# Editing an antibody Fv against an ANTAR domain-containing protein

Our target is an ANTAR domain-containing protein from Nocardioides.

Target sequence: MSGTPPPPGGPAEPTDALRDEVAHLHEAVRSQRDIGMAIGLLSARYSCSTEQAWRTMLRVSQDSNTKVRTVARILVATHDGSADAADAAVLATFVDHLPPSGWPTGPWTEEDLAP

Starting Fv, numbered sequentially along each chain: VH: QVQLVQSGAEVKKPGSSVKVSCKASGGTFSRKIIHWVRQAPGQGLEYLGYIFLYFKLLNYNEKFKGRVTITADKSTSTAYMELSSLRSEDTAVYYCARMETSPRYKASDYWGQGTMVTVSS VL: DVVMTQSPLSLPVTLGQPASISCRSSQSVDNEDVPNQLYWFQQRPGQSPRRLIYKVSNRDSGVPDRFSGSGSGTDFTLKISRVEAEDVGVYYCMQMFATPYTFGQGTKLEIK

Co-folded model of the target and the binder:
Amino acid sequence: MSGTPPPPGGPAEPTDALRDEVAHLHEAVRSQRDIGMAIGLLSARYSCSTEQAWRTMLRVSQDSNTKVRTVARILVATHDGSADAADAAVLATFVDHLPPSGWPTGPWTEEDLAP
Amino acid sequence: QVQLVQSGAEVKKPGSSVKVSCKASGGTFSRKIIHWVRQAPGQGLEYLGYIFLYFKLLNYNEKFKGRVTITADKSTSTAYMELSSLRSEDTAVYYCARMETSPRYKASDYWGQGTMVTVSS
Amino acid sequence: DVVMTQSPLSLPVTLGQPASISCRSSQSVDNEDVPNQLYWFQQRPGQSPRRLIYKVSNRDSGVPDRFSGSGSGTDFTLKISRVEAEDVGVYYCMQMFATPYTFGQGTKLEIK
């Protein structure tokens, strides 16, 4: 980044570009956090590797035509008991990627997660 | 092979309730969304709500607030839609449906045969 | 609620000729993260509905390739390249982006 401060009385184009870049980076950080949480939740819930969890999320993203960050947000929200009714189609796609038997087993519920 | 079979036609008086059943076969009942849609005679399709047992998700069209109840029984693979405080404008064919875009199979939907509910005095 | 408006509501067509049905939503039925939540259904006389197109442009299994869907944002179109006698029925668009999910009013396709 060119570091020349703007003159008094108004920001220059580089200052606006920096504000846009900072907003972009904050969104990227939130997206990566959601993705990481979803991977961890899937891996723990279904006793699969973090790589397998990641690959499953990618398949869901592709088949639902939904960004992987949104798939991650939906899975985290579902774990937290705050799934939106509008998310049901993505969740149905996710369940379609689960094997009929073996891992993963059972639905996500607060009972399944309670100690 | 998925098949949805609904309960038979009903004639009801205003103010009463109706409970329509939808029995699913040939599939993983709890892993699929069951949608409910109705169609008044000569009219278009109207969405009522859904149940998704796997995640215990329910959705109701706010238009029917407090009058529609959607439930399911996993052991019999049967979904139910109950509509209370019936009015003449609730006269319709009621459908259950599954609307799938399966990543492992060809995309398909499945509809019950419909249940005619007639509300008359 | 998202209002889905179809045009025309009645569509008489000569066998073998093309048909086109428009569907307009009162607000966008997609966004950057969850695009293209627009669906098309056919209901033949006396039958349950049947999905033809999911997510704007994808044909369901067993749907003839003479059916195609297109559009984005608020404007969507179903086209039938050559109408056949079996295509008689009512066609509905449906959005599954915002609850409650809503259908268009229907377009009745008839053979002239």
């Amino acid at each position: 980044m060119s570091g020349t401060p703007p003159p008094p009385g108004g920001p220059a184009e580089p200052t606006d570009a920096l504000r846009d870049e900072v907003a972009h980076l904050h969104e990227a950080v939130r997206s990566q956090r959601d993705i990481g949480m979803a991977i961890g939740l899937l891996s723990a819930r279904y006793s699969c590797s973090t790589e397998q969890a990641w690959r499953t999320m990618l398949r869901v993203s592709q088949d639902s035509n939904t960004k992987v960050r949104t798939v991650a947000r939906i899975l985290v929200a579902t774990h937290d008991g705050s799934a939106d009714a509008a998310d049901a189609a993505v969740l149905a796609t996710f369940v379609d990627h689960l094997p009929p038997s073996g891992w993963p087993t059972g639905p996500w519920t607060e009972e399944d997660l309670a100690p | 092979q998925v098949q949805l079979v609904q309960s038979g036609a009903e004639v009801k008086k205003p103010g009463s309730s109706v409970k329509v059943s939808c029995k699913a076969s040939g599939g993983t009942f709890s892993r699929k969304i069951i949608h409910w849609v109705r169609q008044a005679p000569g009219q278009g399709l109207e969405y009522l709500g859904y149940i998704f047992l796997y995640f215990k998700l329910l959705n109701y069209n706010e238009k029917f607030k407090g009058r529609v109840t959607i439930t399911a029984d996993k052991s019999t693979s049967t979904a139910y839609m109950e509509l209370s405080s019936l009015r003449s404008e609730d006269t319709a064919v009621y459908y259950c449906a599954r609307m799938e875009t399966s990543p492992r199979y060809k995309a398909s939907d499945y509809w019950g045969q419909g249940t005619m509910v007639t509300v008359s005095s | 609620d998202v209002v889905m408006t179809q045009s025309p509501l009645s569509l008489p067509v000569t066998l073998g000729q093309p048909a086109s049905i428009s569907c307009r939503s009162s607000q966008s039925v997609d966004n950057e993260d969850v695009p293209n939540q627009l669906y098309w259904f056919q209901q033949r006389p006396g039958q349950s509905p049947r999905r033809l197109i999911y997510k704007v442009s994808n044909r369901d299994s067993g749907v003839p390739d003479r059916f195609s869907g297109s559009g984005s944002g608020t404007d969507f179109t179903l086209k039938i390249s050559r109408v056949e006698a079996e295509d008689v029925g009512v066609y509905y668009c449906m959005q599954m982006f915002a609850t409650p999910y809503t259908f268009g009013q229907g377009t009745k396709l008839e053979i002239k």

Nothing here is measured at the bench: every structure and every effect on binding is a model's prediction.

## Mutant 1: VL D33M and Y101H

We begin with VL D33, which forms a salt bridge with target R69 and a hydrogen bond with T70. VL Y101 just grazes target A85 and A86. This variant is one to drop: it is predicted to bind worse than the starting design, which remains our incumbent. The methionine still rests against target T70, but both polar bonds are gone, and the histidine finds no lasting partner. Losing the charge pair is a plausible cause, though either edit could contribute.

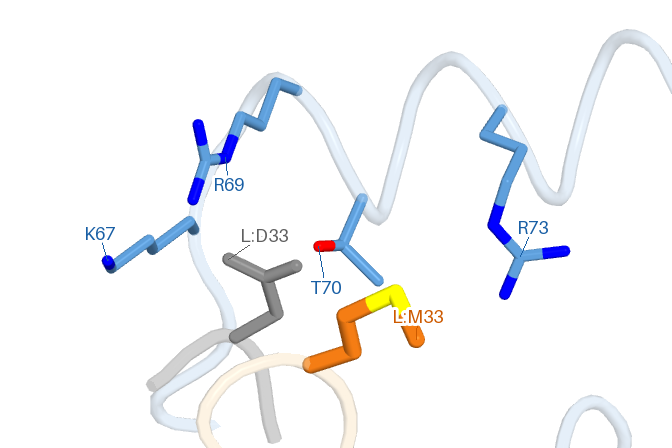
VL D33M near target R69 and T70, with the old side chain gray, the new one orange and target residues blue. These views use one predicted model apiece and draw its polar contacts as dashes; the description keeps to bonds found in a majority of the models.

## Mutant 2: VH F52W and VL Y101L

VH F52 lies against target L91 and A92, while VL Y101 skims target A85 and A86. Here's the takeaway: predicted binding deteriorates. The model cannot place the complex reliably, so we can only suspect that tryptophan is too bulky for this helix surface.

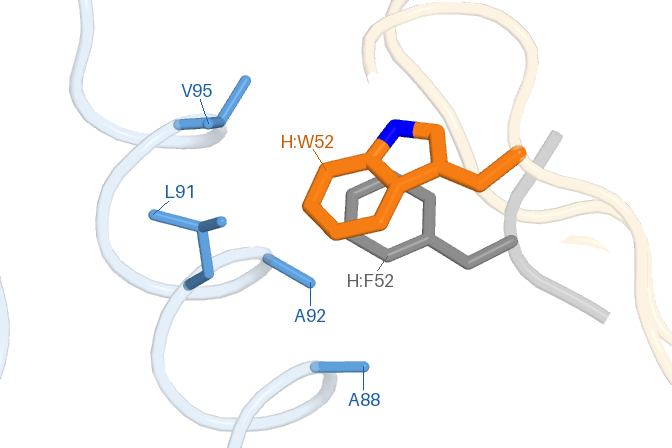
VH F52W beside target A88, L91, A92 and V95.

## Mutant 3: VH R104L

One change is made to the binder, in CDR-H3, where VH R104 brushes target D96. The predicted outcome is essentially no change, so the incumbent stays. Leucine settles against target D96, suggesting that the arginine's charge contributes little despite the nearby acid.

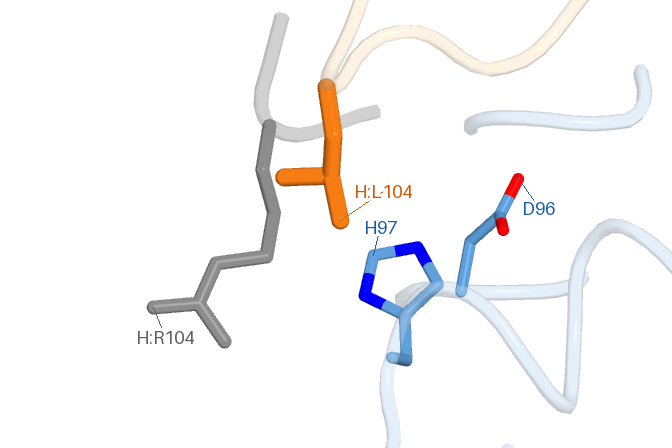
VH R104L with target D96 and H97.

## Mutant 4: VH R31F and P103N, VL E32D

VH R31 hydrogen-bonds to the target backbone at L98 and P99 and leans on V95. VH P103 meets target D63, and VL E32 pairs with target K67. Modelled engagement is greatly reduced relative to the incumbent, and no trustworthy pose emerges. A phenylalanine side chain cannot donate hydrogen bonds, and aspartate has less reach than glutamate; either might matter.

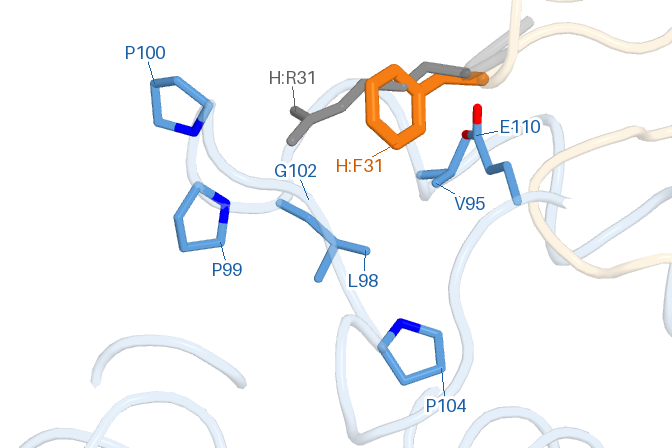
VH R31F near target V95, L98, P99 and P100.

## Mutant 5: VH K32N and Y54W, VL D33L

VH K32 and VL D33 make salt bridges with target D96 and R69, respectively, and VH Y54 covers target V95 and L98. Binding-wise, this variant is predicted to be severely impaired. Its placement is uncertain. Removing two charge pairs at once is a likely cost, and the larger ring may add to it.

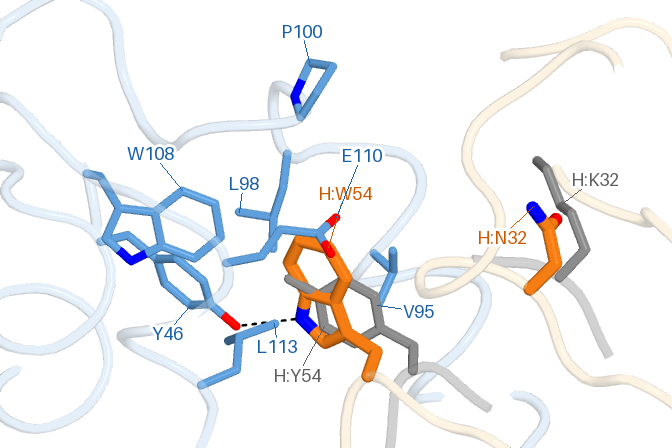
VH Y54W and K32N, with target Y46, V95, L98 and W108.

## Mutant 6: VH I33H, Y50I and P103N

VH I33 sits on target A88 and A92. VH Y50 contacts target A85 and A88, hydrogen-bonding to the A85 backbone, and VH P103 touches target D63. We drop this variant too, as it is expected to bind worse. There is no dependable structure, but the alanine-rich surface may suit polar histidine poorly, and isoleucine lacks tyrosine's hydroxyl.

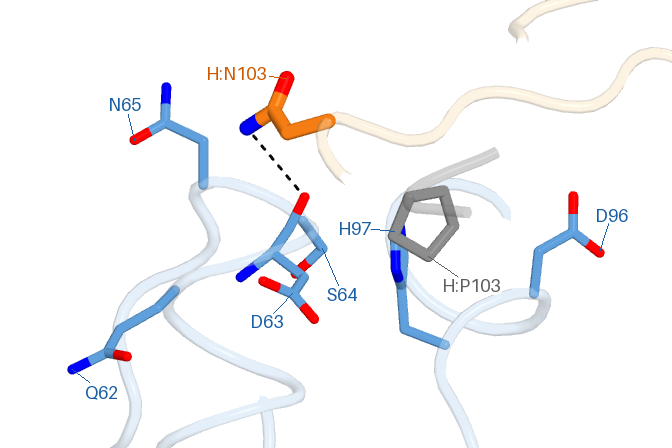
VH P103N near target Q62, D63, S64 and N65.

## Mutant 7: VH F55G and VL F97M

VH F55 nestles among target T78, L91, F94, V95 and W108, whereas VL F97 hardly reaches target A86. The takeaway here is that computed binding deteriorates. The pose is unresolved, but glycine leaves nothing to cover that hydrophobic patch, which makes it the likelier culprit.

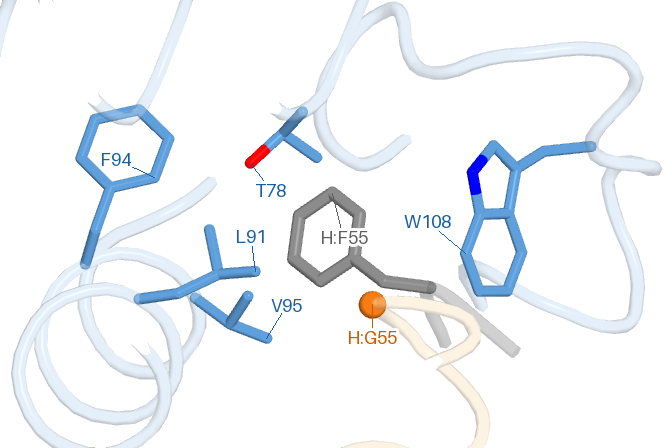
VH F55G with target T78, L91, F94, V95 and W108.

## Mutant 8: VH I33L, Y54I and F55R

These changes involve VH I33, on target A88 and A92, and VH Y54 and F55, on the hydrophobic patch around target V95. The predicted outcome is a steep decline. No arrangement is convincing, so the reason is conjecture: two aromatic rings disappear, and a charge arrives where it would be costly to bury.

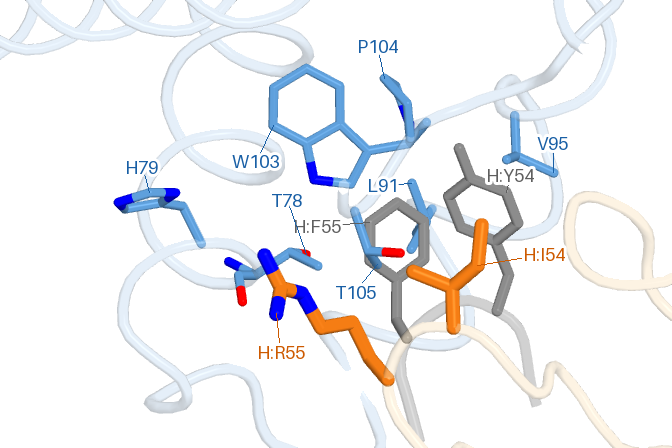
VH F55R and Y54I, with target T78, H79, L91 and V95.

## Mutant 9: VH P103R and R104L

Back in CDR-H3, VH P103 rests on target D63, and VH R104 lightly touches target D96. Predicted engagement is improved, and both edits enter the new incumbent.

VH R103 hydrogen-bonds to the backbone of target Q62 and, through its own backbone, to target D63. VH S102 also gains a hydrogen bond to that aspartate, while VH L104 lies against target H97. Since R104L alone is neutral, P103R probably drives the gain, perhaps helped by the leucine. Replacing proline frees a backbone NH that can donate to an acid. Asparagine would offer that too, but we have seen it only alongside other edits.

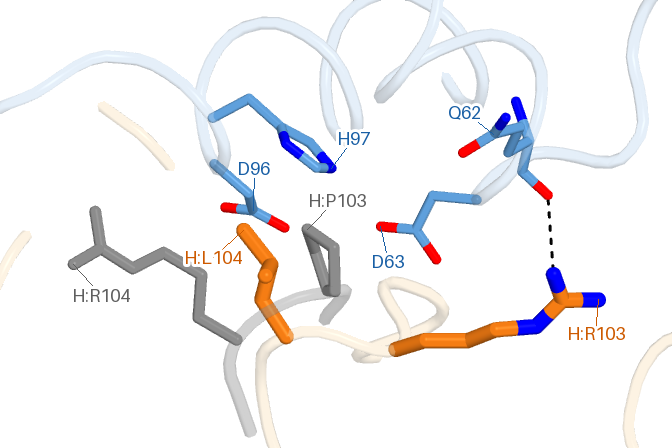
VH P103R and R104L with target Q62, D63, D96 and H97.

## Mutant 10: VH K32A

This edit isolates VH K32, the salt-bridge partner of target D96. For binding, the variant is predicted to be impaired, so lysine stays. Alanine makes no consistent target contact, and neighbouring VH I33 loses target A92. The charge pair may therefore also steady the packing next door.

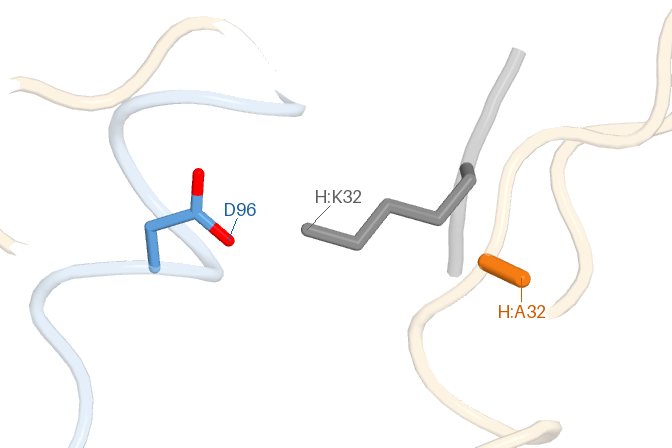
VH K32A beside target D96.

## Mutant 11: VH R31V and Y50I

Both residues hydrogen-bond to the target backbone: VH R31 now at V95, L98 and P99, and VH Y50 at A85. This variant is dropped, with far worse predicted binding. The model settles on no reliable pose. Presumably these shorter, nonpolar side chains cannot replace the bonds, though we cannot divide the blame between them.

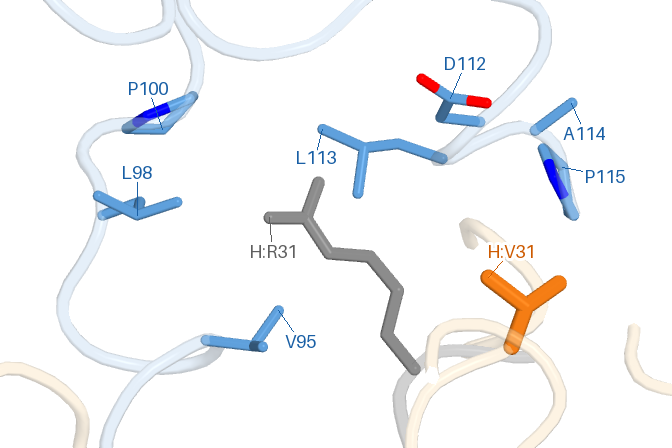
VH R31V near target V95, L98 and P100.

## Mutant 12: VL V34L

VL V34, in CDR-L1, has no persistent contact with the target. Here's the takeaway: predicted binding improves, and leucine joins the incumbent. It reaches target A86, although VL E32 loses its contact with target K67. The extra carbon seems to close a small nonpolar gap.

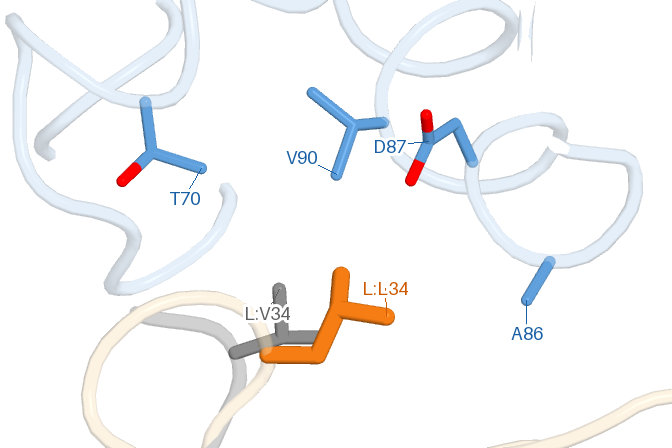
VL V34L with target T70, A86, D87 and V90.

## Mutant 13: VL P35Y

The next change is to VL P35, which sits against target N65. The computed outcome is a decline in binding, so we keep proline. Tyrosine still meets that asparagine, but other contacts suffer. The hydrogen bonds from VH Y54 to target Y46 and from VL K55 to the target S64 backbone vanish, as does the salt bridge from VL D33 to target R73. VH E100 also approaches the like-charged target D96. Perhaps the bulky ring shifts the whole Fv.

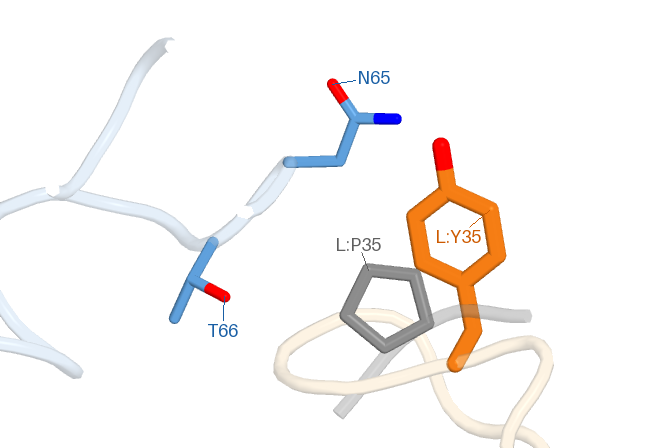
VL P35Y beside target N65 and T66.

## Mutant 14: VH L57M, VL F97L and Y101F

In the incumbent, VH L57 only skims target A83 and L91, VL F97 grazes target A86, and VL Y101 hydrogen-bonds to the target A85 backbone. Modelled engagement is improved, and all three edits carry forward.

VH M57 fits against target A88 and L91, while VL L97 stays marginal. VL F101 trades the hydrogen bond for nonpolar contact with target A85, which VL T99 no longer touches. A closer hydrophobic fit is a reasonable explanation, but no single edit can claim it.

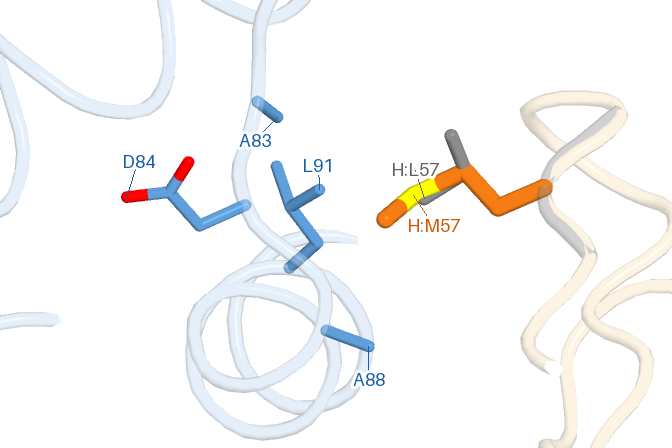
VH L57M with target A83, D84, A88 and L91.

## Mutant 15: VH R103L, VL L34I and M96Y

VH R103 lies against target D63 and bonds to it through the binder's backbone. VL L34 rests on target A86, which VL M96 scarcely reaches. Binding-wise, this variant is predicted to be about unchanged, and the incumbent stands.

VH L103 keeps backbone bonding to target D63 and also touches N65. VL Y96 meets target A89, VL I34 makes only glancing contacts, and VH L104 moves from target D96 and H97 to Q62 and D63. VH Y105 also loses target D96. Gains and losses may cancel, and the arginine side chain appears replaceable.

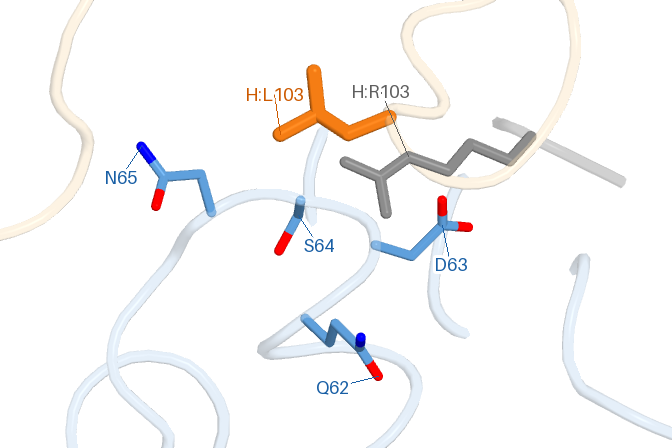
VH R103L near target Q62, D63, S64 and N65, with the old binder laid onto the new pose.

## What this target wants

The best design is mutant 14, which is predicted to bind far better than the start. It carries VH L57M, P103R and R104L, with VL V34L, F97L and Y101F.

Final sequence: VH: QVQLVQSGAEVKKPGSSVKVSCKASGGTFSRKIIHWVRQAPGQGLEYLGYIFLYFKMLNYNEKFKGRVTITADKSTSTAYMELSSLRSEDTAVYYCARMETSRLYKASDYWGQGTMVTVSS VL: DVVMTQSPLSLPVTLGQPASISCRSSQSVDNEDLPNQLYWFQQRPGQSPRRLIYKVSNRDSGVPDRFSGSGSGTDFTLKISRVEAEDVGVYYCMQMLATPFTFGQGTKLEIK

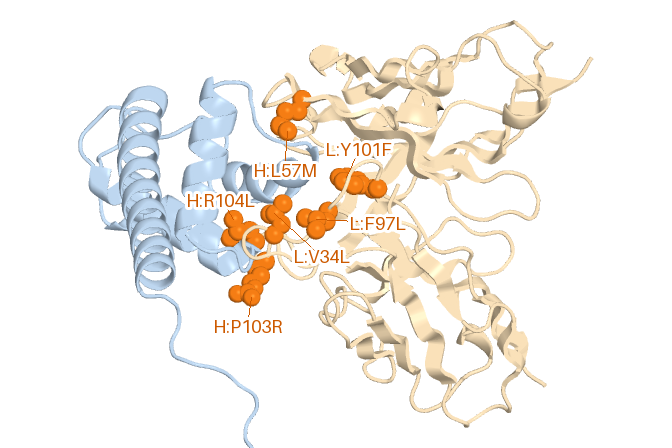
The whole final complex, with the target pale blue, the binder pale orange and side chains that differ from the start as orange spheres.

So what do the predictions favor? First, nonpolar cover for the target surface from A85 to L98. That means aromatic rings at VH 50, 52, 54 and 55, isoleucine at VH 33 and leucine at VL 34. Methionine at VH 57 and phenylalanine at VL 101 extend that cover. Apart from VL 34, these preferences rest on combined edits.

Second, they favor matched polar partners around that surface: lysine at VH 32 for target D96, arginine at VH 31 and tyrosine at VH 50 for the target backbone, and acids at VL 32 and 33 for target R69 and R73. At VH 103, a backbone able to bond with target D63 seems to matter more than a positive charge.

Finally, the predictions argue against stripping those polar partners, putting glycine or a charge at VH 55, or adding bulk at VL 35 and possibly VH 52. They favor keeping the established contacts while adding a little reach where a side chain falls just short.